The starting design was a 116-residue nanobody that sat against a largely helical face of a PqqD family protein from Bacteroidales, touching it with all three CDR loops. Every structure described here was predicted, and every change in binding was a model's assessment of such a structure, with nothing measured. Residues are numbered sequentially along each chain, not by an antibody scheme.

Target sequence: MRIRKGFVLRKICGEWVIEGEGLEQIDFNKLVILNTSAAYLWEQVEEKEFSVEQLADLLIKRYGIARELAVRDAASLCEQWVKVGLVE

Starting nanobody: QVQLVESGGGLVRTGGSLRLSCAASGSSFTIYIAKWYRQAPGLQREWIATIYRNGENEYASSVEGRFTGSRENEETVYLYLNNLEPEDTAVYYCEVERLSDGRNYWGQGTQVTVSS

This is the structural model for those sequences.
């Protein structure tokens, strides 16, 4: 999967915010702010093809969590990003 | 449902100690980063500590050397309050990151009262 073109992550007043370029911003009232961990993953896979397993590997490297927890959390986050139209 | 609960507050004399806990419960909750804040009556909420999984925690200068954070497990963190002063009287809040939905969660707060 891949982050759709036209979405950029910005840090604004201490918050990680996804902004749409042009008219894309209209549809993101539900997922405007990312927490620090989700923002980290977004930055690592921006402009790239990626998988749930690659996100899980990044979480394990950064936070030292068990693989089964990392895979579960990464899969859930990807599901949310697909649902709100951020990834394809 | 996700629940985040602070506990361990109470009344203690100046110079005393307390251990606050912040526990997450619910399906698929893992604490990645936890932050502690406090709010005294009539004041704005103040950041006091950030607890990382690697133990390289950060503290506000007002509490550094007296307060120590630690992580119990995937779902629980602690904040140890030592050498408490009356000005430490506040409601203490925990904020945690949940990755599965990309959001942060707050607890209800726990009251700490330090008497002279």
């Amino acid at each position: 999967m891949r982050i759709r073109k036209g979405f950029v992550l910005r840090k604004i007043c201490g918050e990680w915010v996804i902004e749409g370029e042009g008219l894309e911003q209209i549809d993101f009232n539900k997922l405007v702010i990312l927490n620090t961990s989700a923002a980290y993953l977004w930055e690592q896979v921006e402009e790239k093809e990626f998988s749930v397993e690659q996100l899980a590997d990044l979480l394990i490297k950064r936070y030292g969590i068990a693989r089964e927890l990392a895979v579960r959390d990464a899969a859930s986050l990807c599901e949310q990003w697909v649902k709100v139209g951020l990834v394809e | 449902q996700v629940q985040l609960v602070e506990s361990g507050g109470g009344l203690v004399r100046t110079g005393g100690s307390l251990r606050l806990s912040c526990a997450a419960s619910g399906s698929s909750f893992t604490i990645y980063i936890a932050k502690w804040y406090r709010q005294a009556p009539g004041l704005q909420r103040e950041w006091i500590a950030t607890i990382y999984r690697n133990g390289e925690n950060e503290y506000a200068s007002s509490v550094e050397g007296r307060f120590t954070g630690s992580r119990e497990n995937e779902e629980t963190v602690y904040l140890y309050l030592n050498n408490l002063e009356p000005e430490d009287t506040a409601v203490y809040y925990c904020e945690v990151e949940r990755l599965s939905d990309g959001r942060n969660y707050w607890g209800q707060g726990t009251q700490v009262t330090v008497s002279s």

From CDR1, Tyr32 lay against the target's Leu59, Tyr63, Ile65 and Asp73 and hydrogen-bonded to that aspartate, while Ser28 reached target Arg72. Arg53 of CDR2 rested on the target's Tyr63 and Ile65. In CDR3, Glu97 hydrogen-bonded to target Thr36 and Ser37, the backbone engaged target Asn35, and Leu99 settled among the target's helices.

The first round tried S28Q, which was computed to be neutral. The binder's serine had both leaned on target Arg72 and hydrogen-bonded to it, and glutamine kept only the hydrogen bond. The longer polar side chain apparently offered no net gain, and the starting design remained the running best.

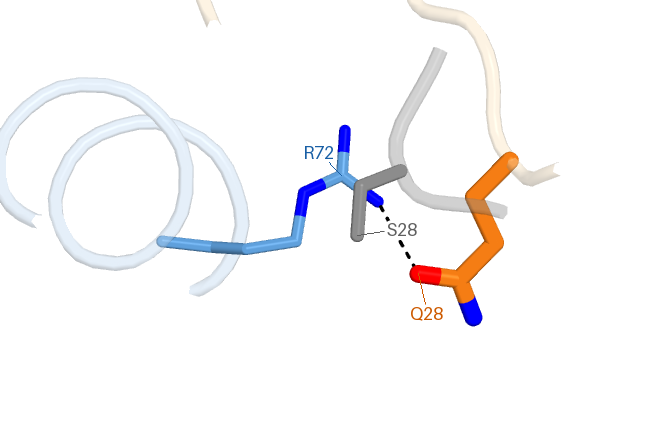
S28Q beside target Arg72, with the old side chain in gray, the new one in orange and target residues in blue. Dashes in these pictures mark polar contacts in a single prediction; some don't hold up in repeat predictions, and the text doesn't count them.

In round two, R53Y was computed to be favorable and became the running best. The binder's arginine had lain against target Tyr63 and Ile65, with a hydrogen bond to the Tyr63 backbone. Tyrosine gave up that bond but covered target Gly64 as well as both earlier partners. Here a target helix runs out into a loop, and a flat ring probably suits the backbone that glycine leaves exposed.

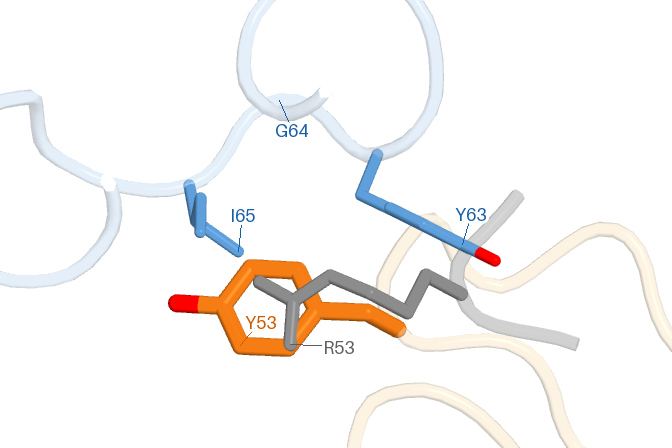
R53Y with target Tyr63, Gly64 and Ile65.

Y32F, in round three, was computed to be strongly unfavorable and was discarded. The binder's tyrosine had combined nonpolar contacts with a hydrogen bond to target Asp73. With phenylalanine the complex could not be modelled reliably, so there were no new contacts to compare. Since the two residues differ only by a hydroxyl, a reasonable inference is that the target's carboxylate needs a polar partner when a ring covers it.

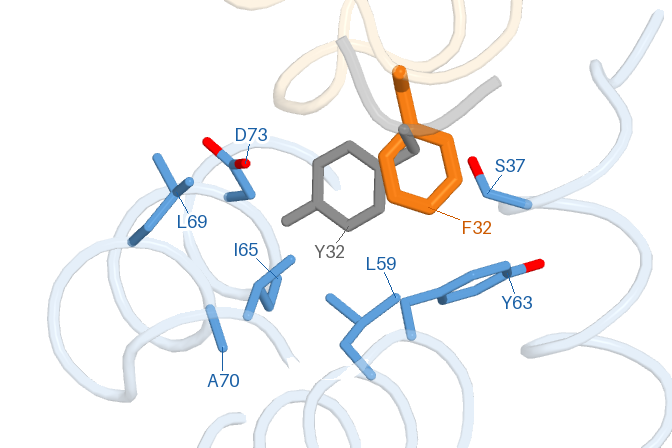
Y32F among target Ser37, Leu59, Tyr63, Ile65, Leu69, Ala70 and Asp73.

Round four repeated S28Q, now alongside the binder's Tyr53, and predicted binding was essentially unchanged. Serine and glutamine each rested against target Arg72, neither with a hydrogen bond. With little to separate them, serine stayed.

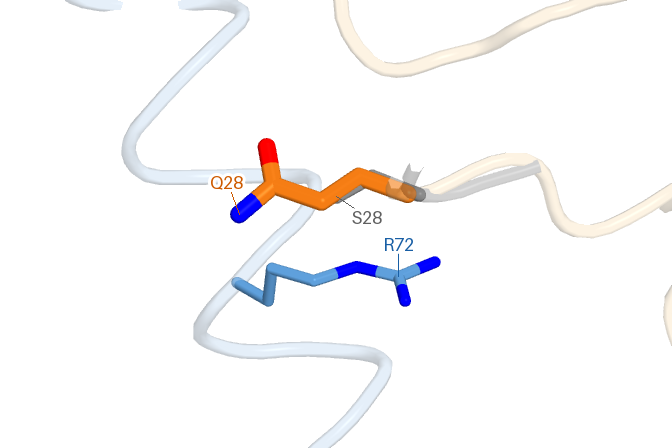
S28Q next to target Arg72.

The CDR1 substitution F29E was computed to be unfavorable in round five. The binder's phenylalanine had only grazed target Arg72, whereas glutamate brought a negative charge close to target Asp73. Binder Asn54 gained a hydrogen bond to the backbone of target Arg62, but the binder's Ser28, Ile33 and Ser100 lost their respective contacts with target Arg72, Tyr63 and Ser76. Repulsion between the carboxylates may have unsettled the wider interface, and Phe29 was kept.

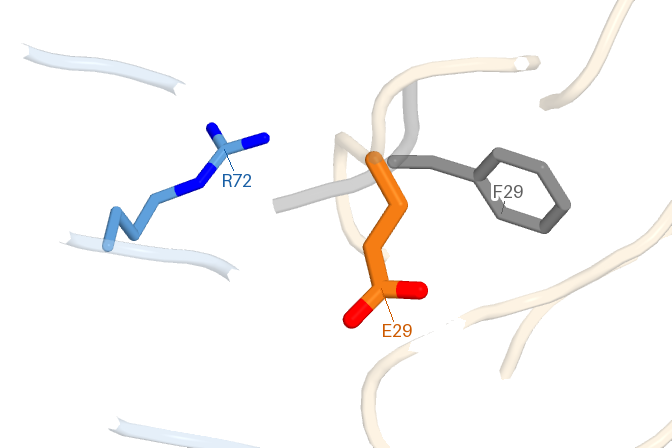
F29E near target Arg72.

Round six combined S28I+N54R, a pair computed to be unfavorable and not carried forward. Isoleucine at binder position 28 scarcely reached target Arg72, on which serine had rested. In CDR2, arginine lay against target Tyr63, where asparagine had only brushed that residue and Arg62. One contact thus weakened as another grew, and the loss could not be assigned to either substitution alone.

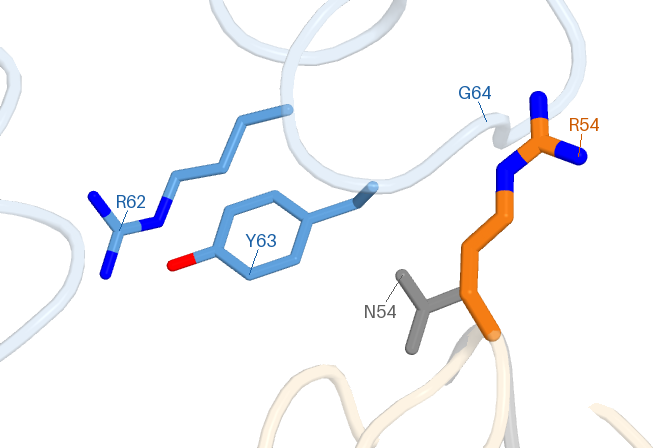
N54R with target Arg62, Tyr63 and Gly64.

For Y32M, in round seven, the computed effect was unfavorable, leaving the running best as it was. Methionine still touched target Tyr63 and Ile65, but lacked the tyrosine's contacts with Leu59 and Asp73, including the hydrogen bond. The binder's Thr30 and Ser100 took up contacts with that aspartate, while its Ser28, Glu97 and Leu99 each lost an interaction. Together with the phenylalanine result, this suggested that hydrophobic bulk alone does not satisfy the site, which seems to need the tyrosine's precisely placed hydroxyl.

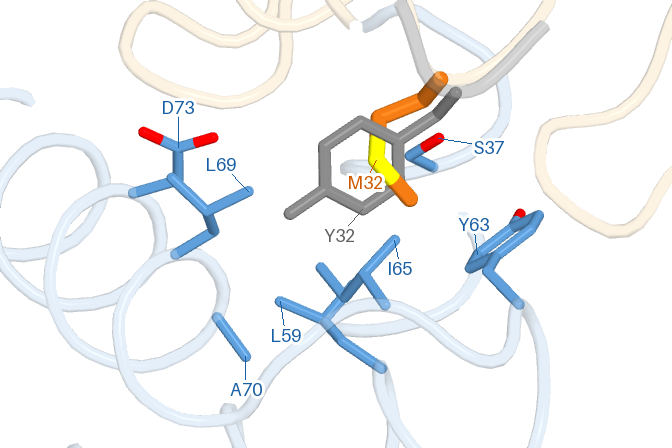
Y32M among target Ser37, Leu59, Tyr63, Ile65, Leu69, Ala70 and Asp73.

Round eight made the CDR3 substitution S100T, which was computed to be unfavorable and was dropped. With serine, the binder's backbone had hydrogen-bonded to target Ser76. Threonine pressed against target Asp73 and Ser76 without that bond. Its added methyl group may have kept the loop from approaching the helix at a suitable angle.

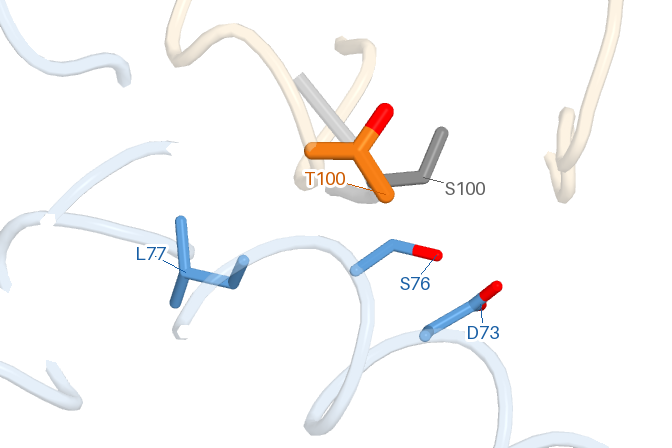
S100T with target Asp73, Ser76 and Leu77.

L99I followed in round nine and was computed to be favorable, joining R53Y in the running best. The binder's leucine had touched target Ser37, Ala38, Leu41, Leu59, Asp73 and Leu77, of which isoleucine retained only Leu59 and Asp73 in this model. Binder Ser100 gained contact with target Asp73, and binder Ile33 parted from target Thr36. These contacts do not explain the improvement. Isoleucine branches closer to the backbone and might have steadied the loop, but that is conjecture.

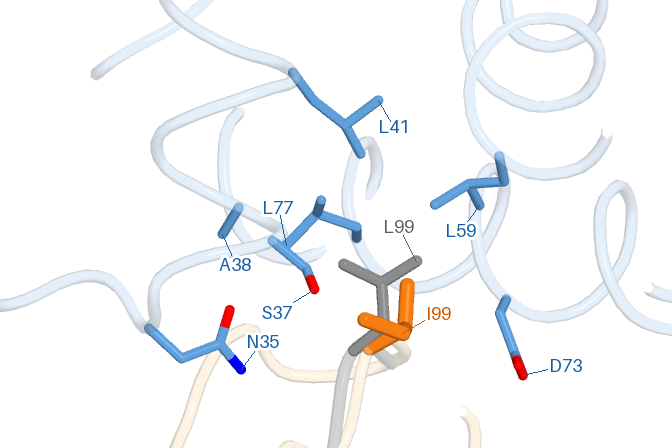
L99I among target Asn35, Ser37, Ala38, Leu41, Leu59, Asp73 and Leu77.

In round ten, the neighboring CDR1 substitutions F29P+T30V were computed to be unfavorable and were set aside. Proline made no consistent contact in place of the phenylalanine's light touch on target Arg72. Valine met target Leu69 but could not reproduce the threonine's hydrogen bond to Arg72. The binder's Ser28, Tyr32 and Tyr53 also drew away from target Arg72, Leu59 and Gly64, respectively. The missing hydroxyl, a loop reshaped by proline, or both could have been responsible.

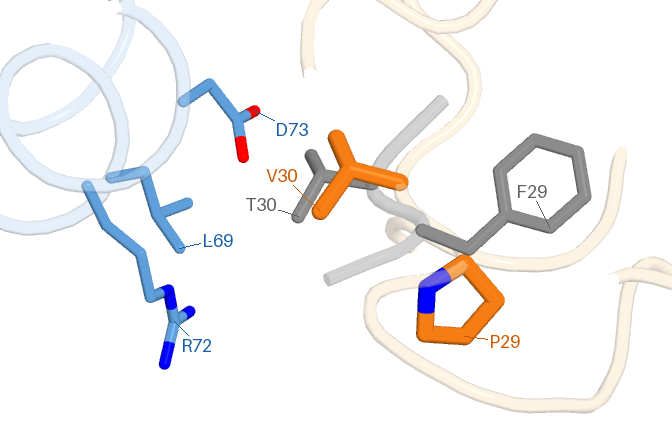
F29P+T30V with target Leu69, Arg72 and Asp73.

Round eleven brought R103Y in CDR3, with an unfavorable computed result, so arginine stayed. Both residues hydrogen-bonded to target Asn35 through the binder's backbone. Elsewhere, framework Glu74 gained contact with target Leu69, and binder Ser100 lost its contact with target Asp73. These small shifts gave no clear reason for the decline.

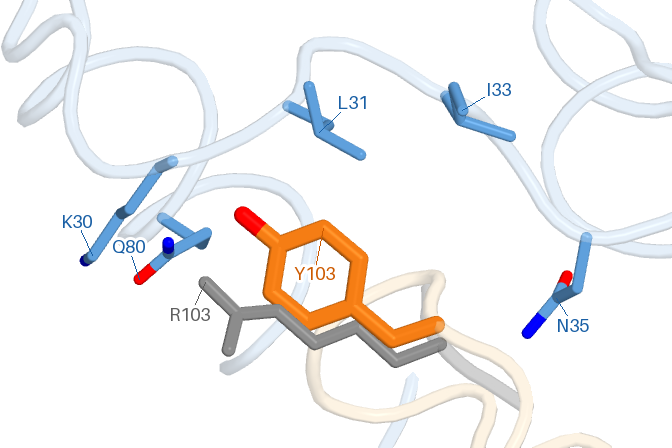
R103Y with target Lys30, Leu31, Ile33, Asn35 and Gln80.

S28N+G102F was computed to be favorable in round twelve, and both substitutions entered the running best. Asparagine rested on target Arg72 much as serine had. The larger structural change came in CDR3, where glycine had offered only backbone hydrogen bonds to target Asn35. Phenylalanine exchanged these for contacts with the target's Leu34, Gln80, Trp81 and Val84, a mostly nonpolar patch well suited to an aromatic ring.

The rest of the interface adjusted as well. Binder Thr30 met target Ile65 and hydrogen-bonded to Asp73, binder Ile33 regained target Thr36 as binder Glu97 lost contacts with it, and binder Ser100 left target Asp73. Covering the nonpolar patch was a plausible source of the gain, although this round alone could not separate the two substitutions.

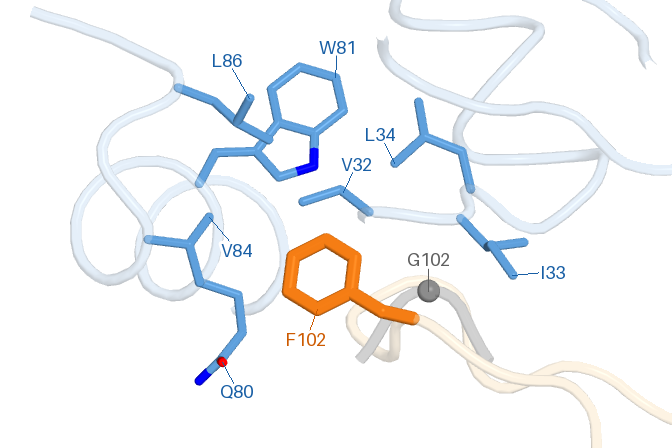
G102F, with the old binder laid onto the new pose, among target Val32, Ile33, Leu34, Gln80, Trp81, Val84 and Leu86.

Round thirteen paired N28E+Y53L, which was computed to be strongly unfavorable and was rejected. Glutamate lay against target Arg72 as asparagine had, with no salt bridge evident despite the opposite charges. Leucine held target Tyr63 and Ile65 but left Gly64 uncovered. Although some hydrogen bonds formed elsewhere, the backbones of binder Ile99 and Asp101 lost theirs to target Asn35. Removal of the flat ring may have contributed, but its effect was entangled with that of the new charge.

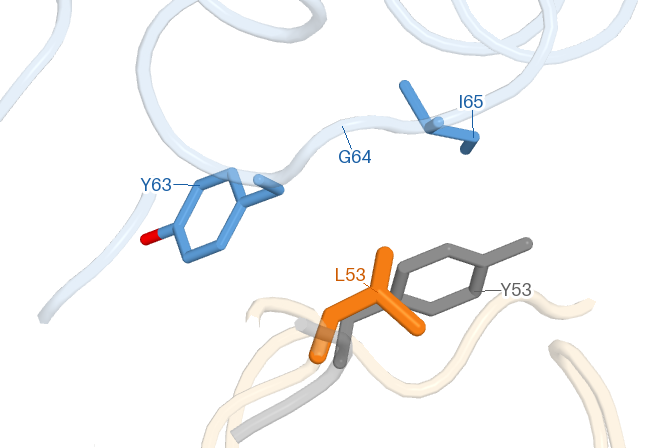
Y53L with target Tyr63, Gly64 and Ile65.

In round fourteen, N28S+Y53R restored two starting residues and was computed to be markedly unfavorable, so the running best stood. Serine had no lasting contact where asparagine had met target Arg72, and arginine, like leucine, reached target Tyr63 and Ile65 without Gly64. Among other shifts, binder Thr30 lost its hydrogen bond to target Asp73, and binder Asn54 left target Tyr63. Round two had already favored tyrosine over arginine in isolation, so position 53 probably accounted for at least part of the loss.

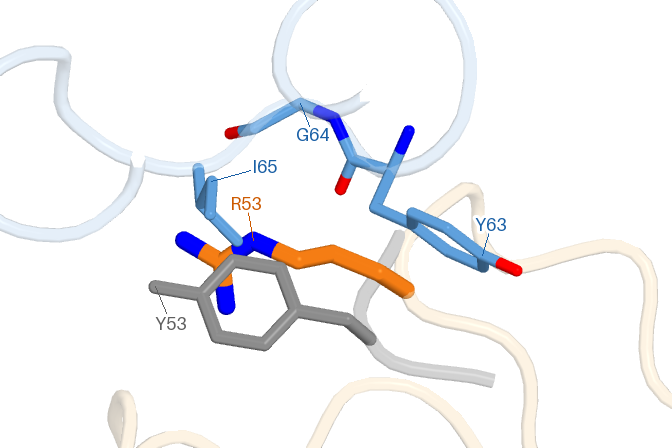
Y53R with target Tyr63, Gly64 and Ile65.

F102S, tried alone in round fifteen, was computed to be unfavorable and was not kept. Serine stayed against target Leu34 and recovered the backbone hydrogen bonds to Asn35 that glycine had once made, but it did not reach the target's Gln80, Trp81 or Val84. The restored bonds apparently could not compensate for uncovering that patch. This supported the inference that the binder's Phe102 had contributed to the gain in round twelve.

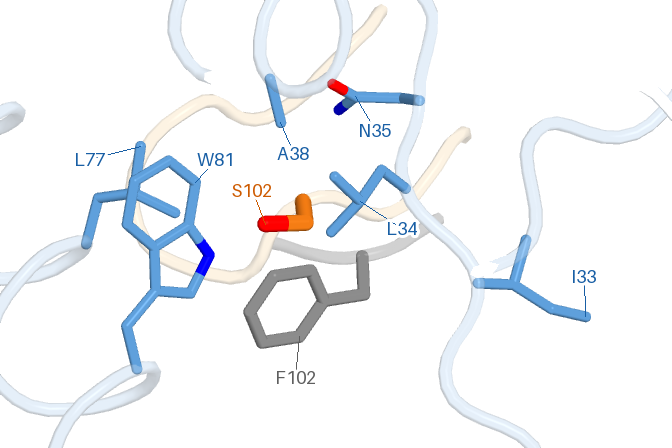
F102S, with the old binder laid onto the new pose, among target Ile33, Leu34, Asn35, Ala38, Leu77 and Trp81.

In round sixteen, I99F was computed to be strongly unfavorable, and isoleucine remained. In the running best, binder Ile99 now nestled among target Ser37, Ala38, Leu59, Asp73 and Leu77, with its backbone hydrogen-bonded to Asn35. The phenylalanine variant yielded no trustworthy placement on the target. A recess that accepted leucine and isoleucine was probably too tight for a larger, rigid ring.

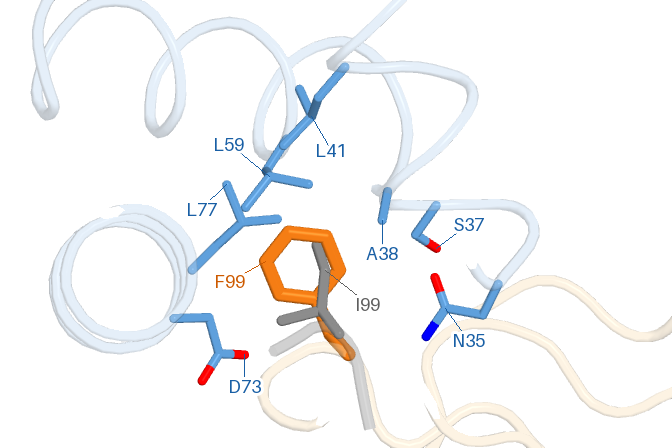
I99F among target Asn35, Ser37, Ala38, Leu41, Leu59, Asp73 and Leu77.

The best design overall was the one from round twelve, carrying S28N+R53Y+L99I+G102F. Its interface was modelled with confidence, and its predicted binding was far more favorable than that of the starting nanobody.

Final nanobody: QVQLVESGGGLVRTGGSLRLSCAASGSNFTIYIAKWYRQAPGLQREWIATIYYNGENEYASSVEGRFTGSRENEETVYLYLNNLEPEDTAVYYCEVERISDFRNYWGQGTQVTVSS

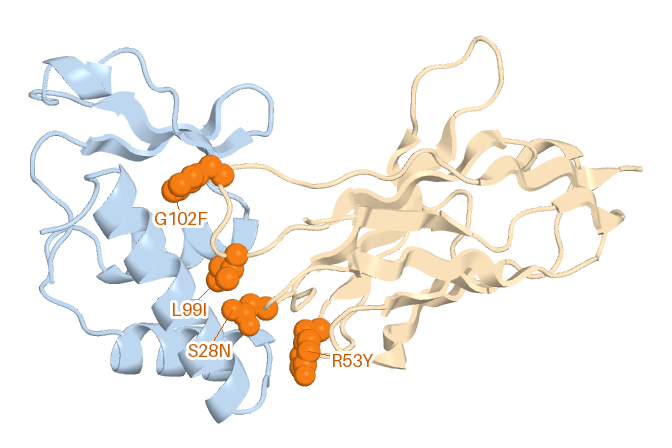
The whole final complex, with the target in pale blue, the binder in pale orange and the side chains that differ from the start as orange spheres.

For this target, the predictions favor three aromatic side chains and a compact aliphatic one. Binder position 32 calls for tyrosine, with its ring against target Leu59, Tyr63 and Ile65 and a hydrogen bond to Asp73. Position 53 does best with tyrosine lying across target Tyr63, Gly64 and Ile65, and position 102 with phenylalanine covering target Leu34, Gln80, Trp81 and Val84. At position 99, among the target's helices, isoleucine is preferred to leucine. Polar contacts surround these anchors in the model: binder Thr30 bonds to target Arg72 and Asp73, binder Glu97 to target Thr36 and Ser37, and the CDR3 backbone to target Asn35. Binder position 28 appears tolerant of neutral polar residues.

The predictions argue against phenylalanine or methionine at binder position 32, phenylalanine at 99, a small residue at 102, and a negative charge at 29 near target Asp73. They also favor keeping the binder's Ser100 and Arg103, where substitutions lowered predicted binding even though the original contacts ran through the backbone.